The target is a thioredoxin domain-containing protein from Gammaproteobacteria.

Target sequence: MPPQLGDPAPNWILKQGNGQRVSFYENADKEMAVIVFWATWCPYCKELLPMLNKMKSTSAFNNVKFYALNVWEDGNPEDYLAKQNLDFTLLMRAESVAKRYGVVGTPAVFVVNSDQKITYIRQKGTSNKDVVIAVRKALNQSLNTITKNAAQQKAIN

Starting minibinder: MEIKGLSKEDLEELDRLAKKVFRLRKKFDEAYVKALNELYRYIDELEEKLDPEEKEKLRKIERKIFKKIFKDLYHDDQ

The two are predicted to dock like this:
């Protein structure tokens, strides 16, 4: 069964272009994540990534990891991200992870909260503009929950 | 909403035809996902049988297959 909203996001260990390994759950302590499954041959992916990058840079999401999980690639994803100056952690050869996430097309977008639960899944038919709006909403909702819980703890103390 | 020049029957037929398109698209999407998952499972079974060198040859075929599926059948419903 592919994961649904509220489910634990499947863990993964993937390599960057330099061969360095990144473990999702080991890097997830108190951080949220935006996960985008993409390829250089995907026109809508190439529109979406810059839009998400702009949202990231104009918002206070410094404690959010933005992961670009590259799949079924026949081009140069590192070159694309560098030339477009995109501040994403690029992870290579993510086909097995895409299968575990239930990816049925690209771009596929997931937002994961600091408890490693999925809070947003791009639905088929969602425009890139609406994806950006939805991702921002999902990140803000998770931040509001964290802020509310911190205030409740202070009131107890 | 009322539109000059259109009858109630015109609007009802429009709604019926739109609902038919939505229903058929939903059935297509469900069948597509089922077939795609079957393909995923079969590829995993084939890869389990292979040494890394041969697995890489299979992955070249996989890239062509999924590029065709996701790019050529790409209906980002935007």

All structures and outcomes here are computed predictions, not measurements.

Q: The binder's Arg59, in helix 3, sits near the target's like-charged Arg93, while its terminal Gln78 rests on target Tyr44. Does R59Y+Q78N represent an improvement in binding?

A: Yes, a predicted improvement, and this design becomes the parent. Tyr59 lies against the target's Trp72, Arg93 and Glu95, hydrogen-bonding to Glu95 and the Glu73 backbone. Asn78 touches target Tyr44 and Ser127. Relieving charge repulsion may help, though neither mutation is tested alone.

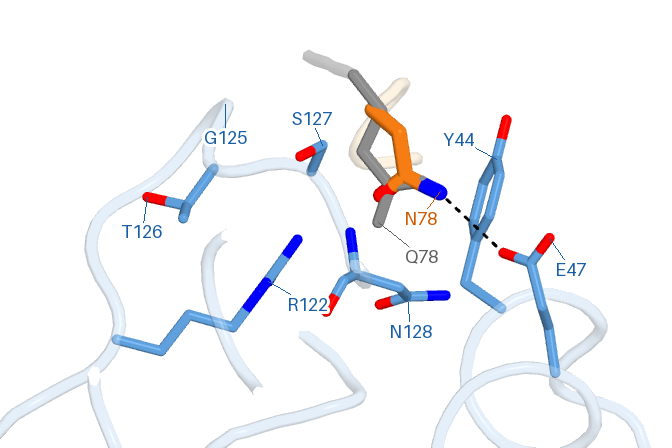
Q78N near target Tyr44 and Ser127, with the old side chain gray, the new one orange and target residues blue. Throughout, dashed lines are the polar contacts of just the one model drawn; the text follows the consensus of the predictions, so the two can differ.

Q: In helix 3, binder Lys67 touches target Trp41 and pairs with Asp74, while binder Asp76 pairs with target Arg122 and contacts Lys124 and Gly125. Does K67T+D76N improve binding?

A: No, predicted binding is far worse. No reliable bound arrangement emerges, plausibly because both mutations remove charges that made salt bridges.

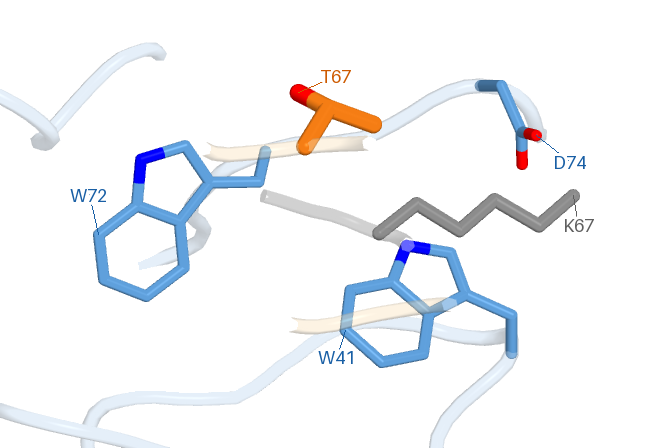
K67T beside target Trp41, Trp72 and Asp74.

Q: Also in helix 3, Phe66 leans on target Trp72, and Phe70 nestles among the target's Trp41, Trp72, Val104 and Gly105. Does F66M+F70H make this a weaker binder?

A: Yes, it is predicted to be far weaker. The binder cannot be placed with confidence. Flexible methionine and polar histidine may be poor substitutes for phenyl rings on this greasy patch.

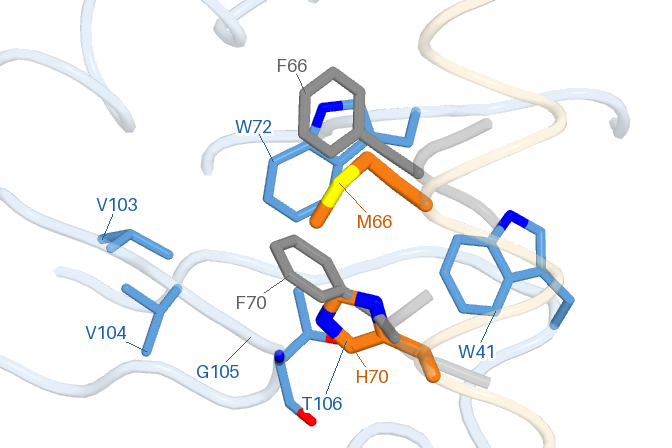
F66M+F70H among target Trp41, Trp72 and Val104.

Q: F70Y adds only a hydroxyl to the binder ring between those target tryptophans. Keep or toss, binding-wise?

A: Toss; modelled binding worsens sharply. The complex is too uncertain to read contacts from, but the site probably has trouble accommodating a polar group at the ring's tip.

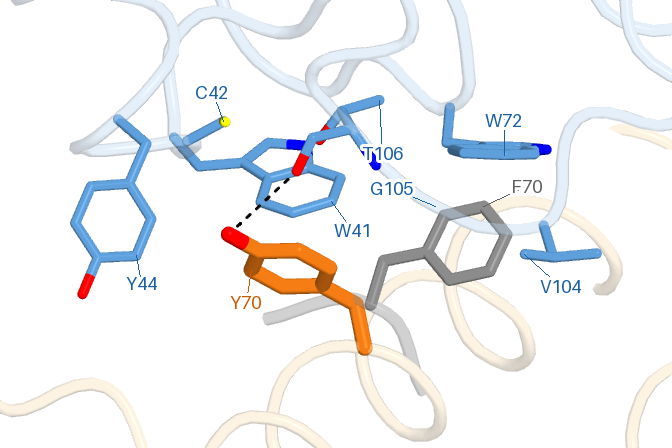
F70Y with target Trp41, Trp72 and Gly105.

Q: Would F70W, which puts a larger ring into the same hydrophobic site, help or hurt the interaction?

A: Hurt, the prediction says. Trp70 keeps the old partners, adds target Val103 and Thr106, and hydrogen-bonds to the Val104 backbone. However, binder Val33 loses target Val104, and binder Tyr40 loses its hold on Trp72 and Val103. The extra bulk seems to push helix 2 away.

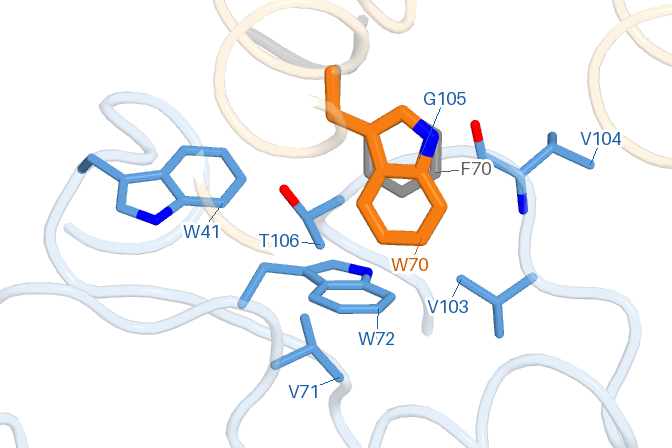
F70W amid target Trp41, Trp72, Val103 and Val104.

Q: Leu36, in the binder's helix 2, touches target Val104, and Asn78 meets target Tyr44 and Ser127. How would binding shift with L36M+N78E?

A: It is expected to weaken. Met36 still reaches Val104, but Glu78 only grazes Tyr44, and binder Asp76 loses its salt bridge to target Arg122. A loosened tail may contribute, though the methionine could too.

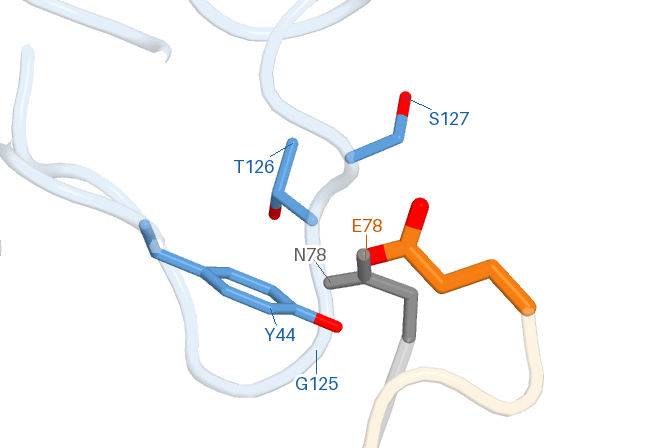
N78E near target Tyr44 and Ser127, with the old binder overlaid on the new pose.

Q: Late in helix 3, binder Tyr74 touches target Lys124, while Asp77 just brushes target Tyr44 and Gly125. Is Y74E+D77Y an improvement in binding?

A: Yes, a computed improvement, making this the new parent. Glu74 settles against target Tyr44. Tyr77 spreads over the target's Val104 to Thr106 and Lys124, with hydrogen bonds to Pro107, Arg122 and Gly125. Elsewhere, binder Glu62 gains target Trp72, while Asp76 gives up its salt bridge. The gain may come from this broader rearrangement, and neither mutation can claim it alone.

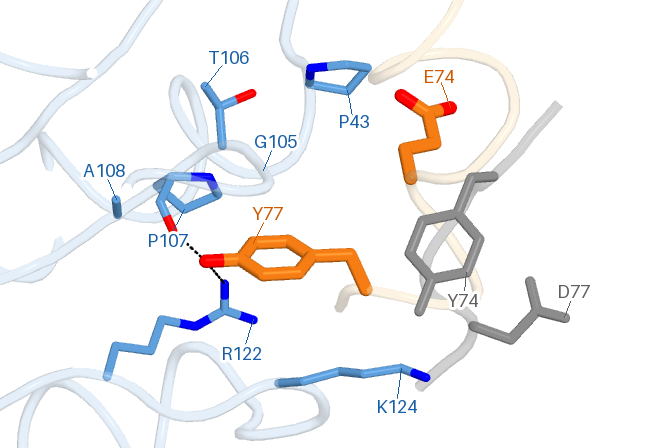
Y74E+D77Y near target Pro107, Arg122 and Lys124, with the old binder overlaid on the new pose.

Q: Binder Leu36 still rests on target Val104. Does L36F improve binding?

A: No, it makes predicted binding much worse. Phe36 retains Val104, but over in helix 3, Lys71 loses a hydrogen bond to target Trp41 and His75 leaves target Tyr44. The bulkier ring may change how the whole binder sits.

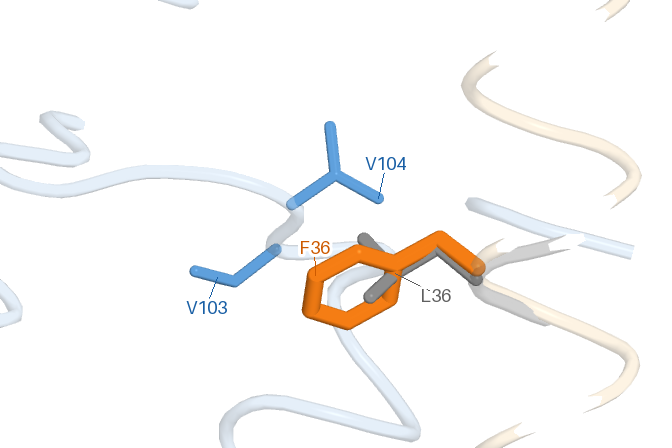
L36F beside target Val103 and Val104.

Q: K26E+L36F combines that swap beside target Val104 with a charge reversal at Lys26, a binder loop residue with no lasting target contact. Does it weaken binding?

A: Yes, greatly, as modelled. Glu26 stays off the target, Phe36 touches Val104, and binder His75 again loses target Tyr44. The resemblance to L36F alone points to the phenylalanine.

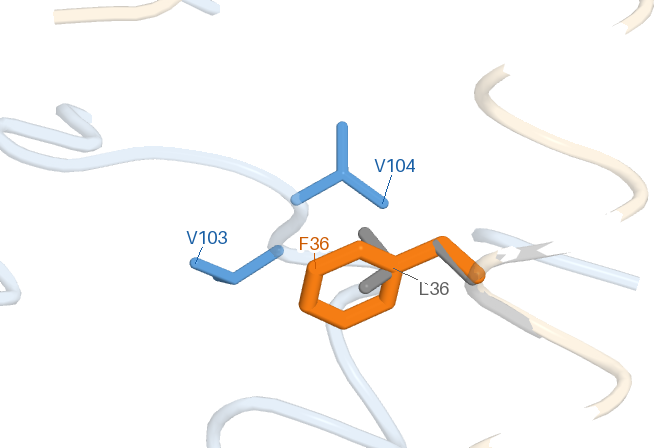
L36F in this double mutant, with target Val103 and Val104.

Q: Phe28, in the loop before the binder's helix 2, has no stable contact with the target. F28N: keep or toss?

A: Keep; predicted binding improves greatly, and this design becomes the parent. Asn28 doesn't engage the target either. Elsewhere, binder Glu74 gains a salt bridge to target Arg122, while binder Arg25 and Leu73 engage target Lys124. Asparagine suits turns and might let the helices settle differently, but no direct contact explains the gain.

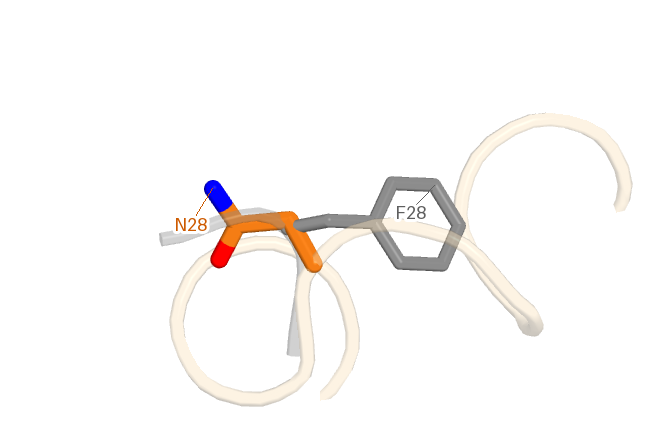
F28N, with no target residue near enough to draw.

Q: Arg63, in helix 3, lies against the target's Trp72 and Glu73, near like-charged Arg93, and Leu36 touches target Val104. Would L36F+R63N help or hurt?

A: Hurt, by a large predicted margin. Asn63 keeps Trp72 and hydrogen-bonds to the Glu73 backbone. Phe36 keeps Val104, but binder Val33 loses it. Given its history, L36F is a likely contributor.

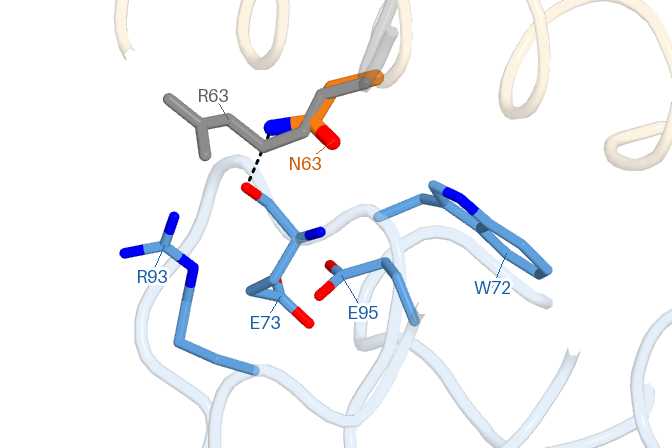
R63N near target Trp72, Glu73 and Arg93.

Q: Leu39, in helix 2, makes no persistent target contact, unlike Arg63 on target Trp72 and Glu73. How would binding shift with L39F+R63N?

A: It is expected to weaken substantially. Phe39 finds no partner, Asn63 again bonds to the Glu73 backbone, and binder Glu62 loses Trp72. Extra bulk at 39 may disturb the binder's own packing, but the mutations' effects can't be separated.

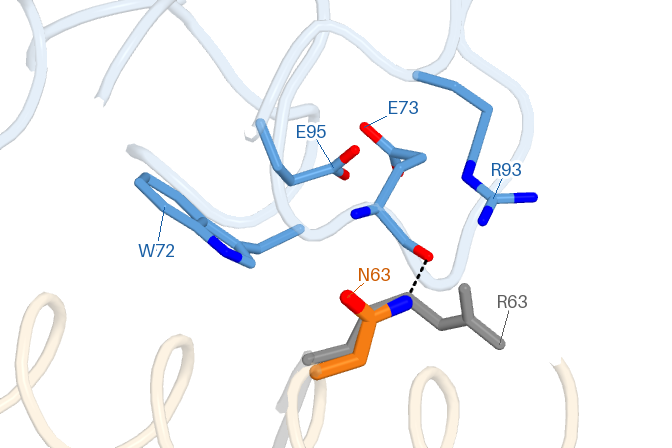
R63N in this design, beside target Trp72, Glu73 and Glu95.

Q: L36F+R41N changes both the leucine on target Val104 and binder Arg41, a helix 2 residue with no regular target partner. Is it an improvement in binding?

A: No, a predicted regression. Asn41 hydrogen-bonds to target Lys99, but binder Glu62 loses its salt bridge to that lysine. Phe36 touches Val104 while binder Val33 again lets go, suggesting crowding.

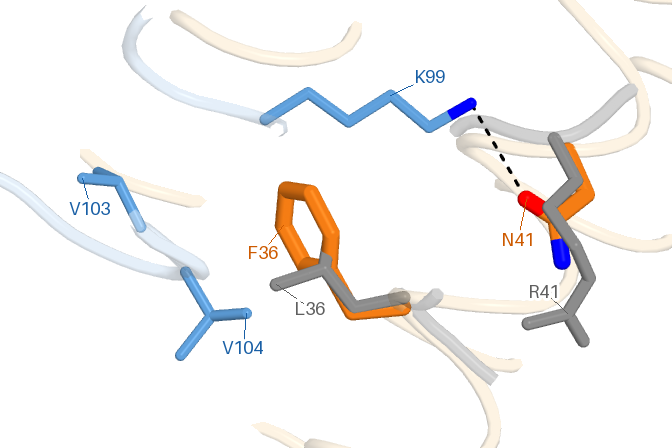
L36F+R41N with target Lys99, Val103 and Val104.

Q: Along helix 3, Arg63 touches target Trp72 and Glu73, and Lys71 lies on target Trp41. Does R63F+K71E improve binding?

A: No, computed binding gets worse. Phe63 contacts the target's Trp72, Arg93 and Glu95, and Glu71 stays on Trp41. Contact with Glu73 goes, but so does a repulsion, so the contacts offer no clear explanation.

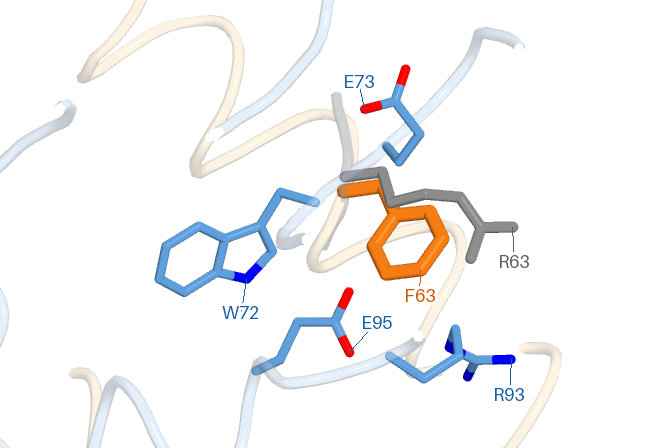
R63F among target Trp72, Arg93 and Glu95.

Q: Glu62, in helix 3, hydrogen-bonds to target Trp72 and pairs with Lys99, while binder Leu36 covers target Val104. Does L36A+E62W make a weaker binder?

A: Yes, far weaker in the prediction. Trp62 touches target Trp72 and Glu95 but makes neither polar link. Ala36 still meets Val104, though binder Val33 no longer does. Lost polar bonds, thinner hydrophobic cover or both could be responsible.

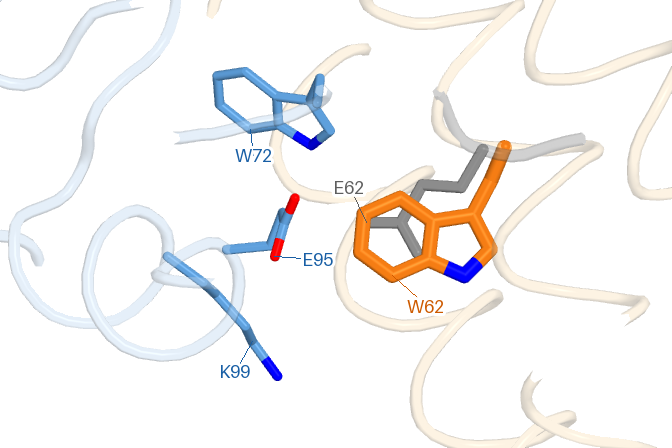
E62W near target Trp72, Glu95 and Lys99.

Q: His75, in helix 3, rests on target Tyr44 and bonds to it through the backbone, while Arg63 meets target Trp72 and Glu73. R63A+H75P: keep or toss?

A: Either. Predicted binding is about the same, so the parent stays. Ala63 still touches Trp72, and Pro75 touches Tyr44 without the hydrogen bond. Neither original side chain seems essential, although opposing effects could cancel.

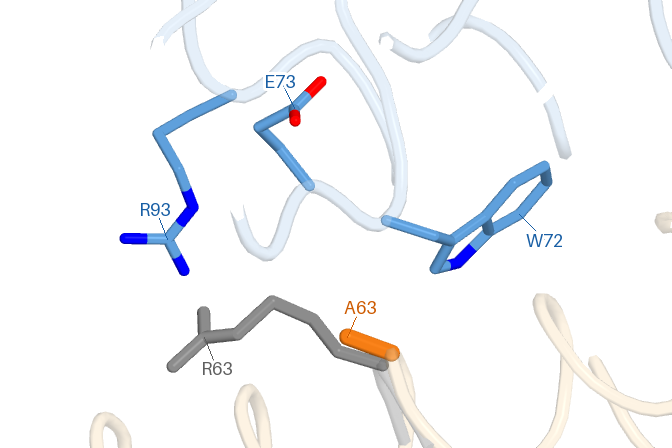
R63A beside target Trp72, Glu73 and Arg93.

Q: Asp76, near the end of helix 3, now only skims target Tyr44. Would D76A help or hurt?

A: Neither, really, as modelled, and the parent is retained. Ala76 has no lasting target contact. The aspartate's salt bridge is already gone in this parent, so there is probably little to lose.

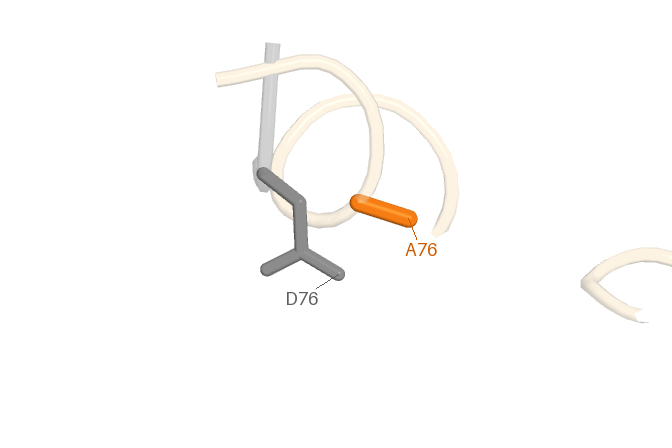
D76A, with no target residue close enough to show.

Q: Asp29, in helix 2, forms a salt bridge with target Lys124, and Phe70 fills the site between target Trp41, Trp72 and Val104. How would binding shift with D29R+F70N?

A: It is predicted to weaken sharply. Arg29 touches Lys124 without the charge pairing. Asn70 keeps Trp41 and bonds to the target's Thr106 backbone, but leaves Trp72 and Val104. Both losses plausibly matter.

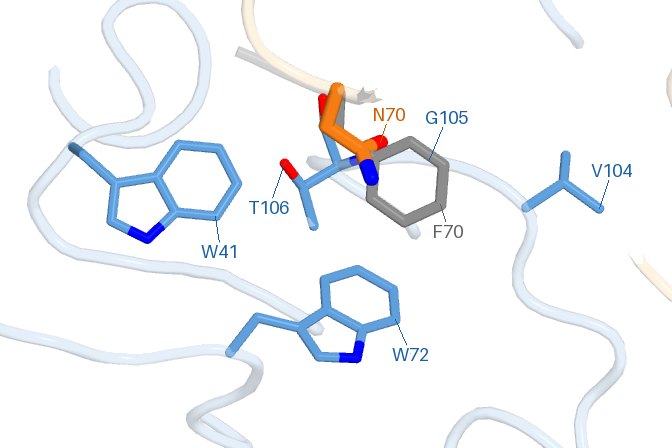
F70N among target Trp41, Trp72, Val104 and Thr106.

Q: Tyr77, at the end of helix 3, now lies against just the target's Lys124 and Gly125. Is Y77A an improvement in binding?

A: No; predicted binding is neither better nor worse, so the parent stands. Ala77 keeps Gly125, and binder Tyr32 picks up Lys124. The ring at 77 appears dispensable in this parent.

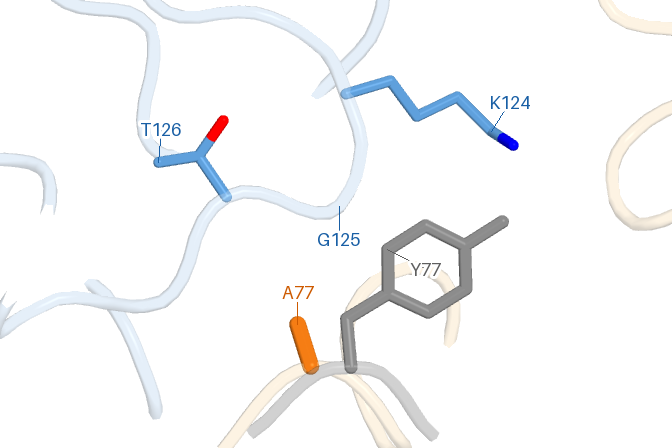
Y77A near target Lys124, Gly125 and Thr126.

The best design carries F28N+R59Y+Y74E+D77Y+Q78N and is predicted to bind far better than the start, with a confidently modelled interface.

Final sequence: MEIKGLSKEDLEELDRLAKKVFRLRKKNDEAYVKALNELYRYIDELEEKLDPEEKEKLYKIERKIFKKIFKDLEHDYN

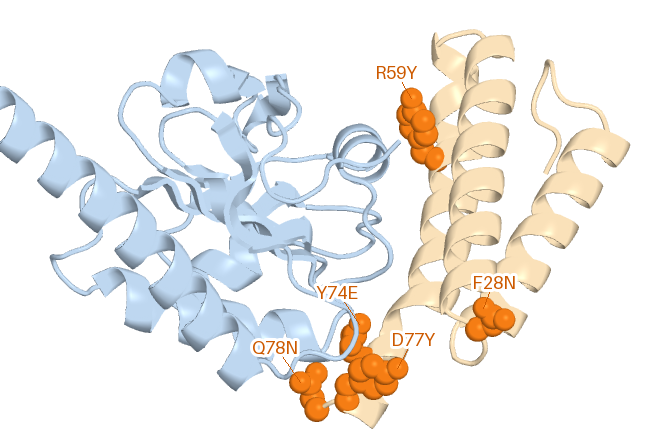
The final complex, with the target pale blue, the binder pale orange and side chains that differ from the start as orange spheres.

The predictions favor a closely fitted hydrophobic center over the target's Trp41, Trp72 and Val104. On the binder, that means phenylalanine at 70 and leucine at 36, supported by Tyr32, Val33, Tyr40 and Phe66. Avoid tyrosine or tryptophan at 70 and phenylalanine at 36. Each hurts alone, and every design that changes either position fares worse, even when it adds contacts.

Around that center, the predictions favor complementary charges: binder Asp29 with target Lys124, Asp44 and Glu62 with target Lys99, Glu56 with target Arg93, Lys67 with target Asp74, and Glu74 with target Arg122. Designs that replace Asp29, Glu62 or Lys67 do poorly, though always alongside another mutation. Tyrosine at 59 appears to suit the surface near target Arg93 better than arginine does.

Binder positions 63, 75, 76 and 77 look more forgiving in the final design. Away from the interface, the predictions strongly favor asparagine over phenylalanine at loop position 28, so a residue need not touch this target to matter.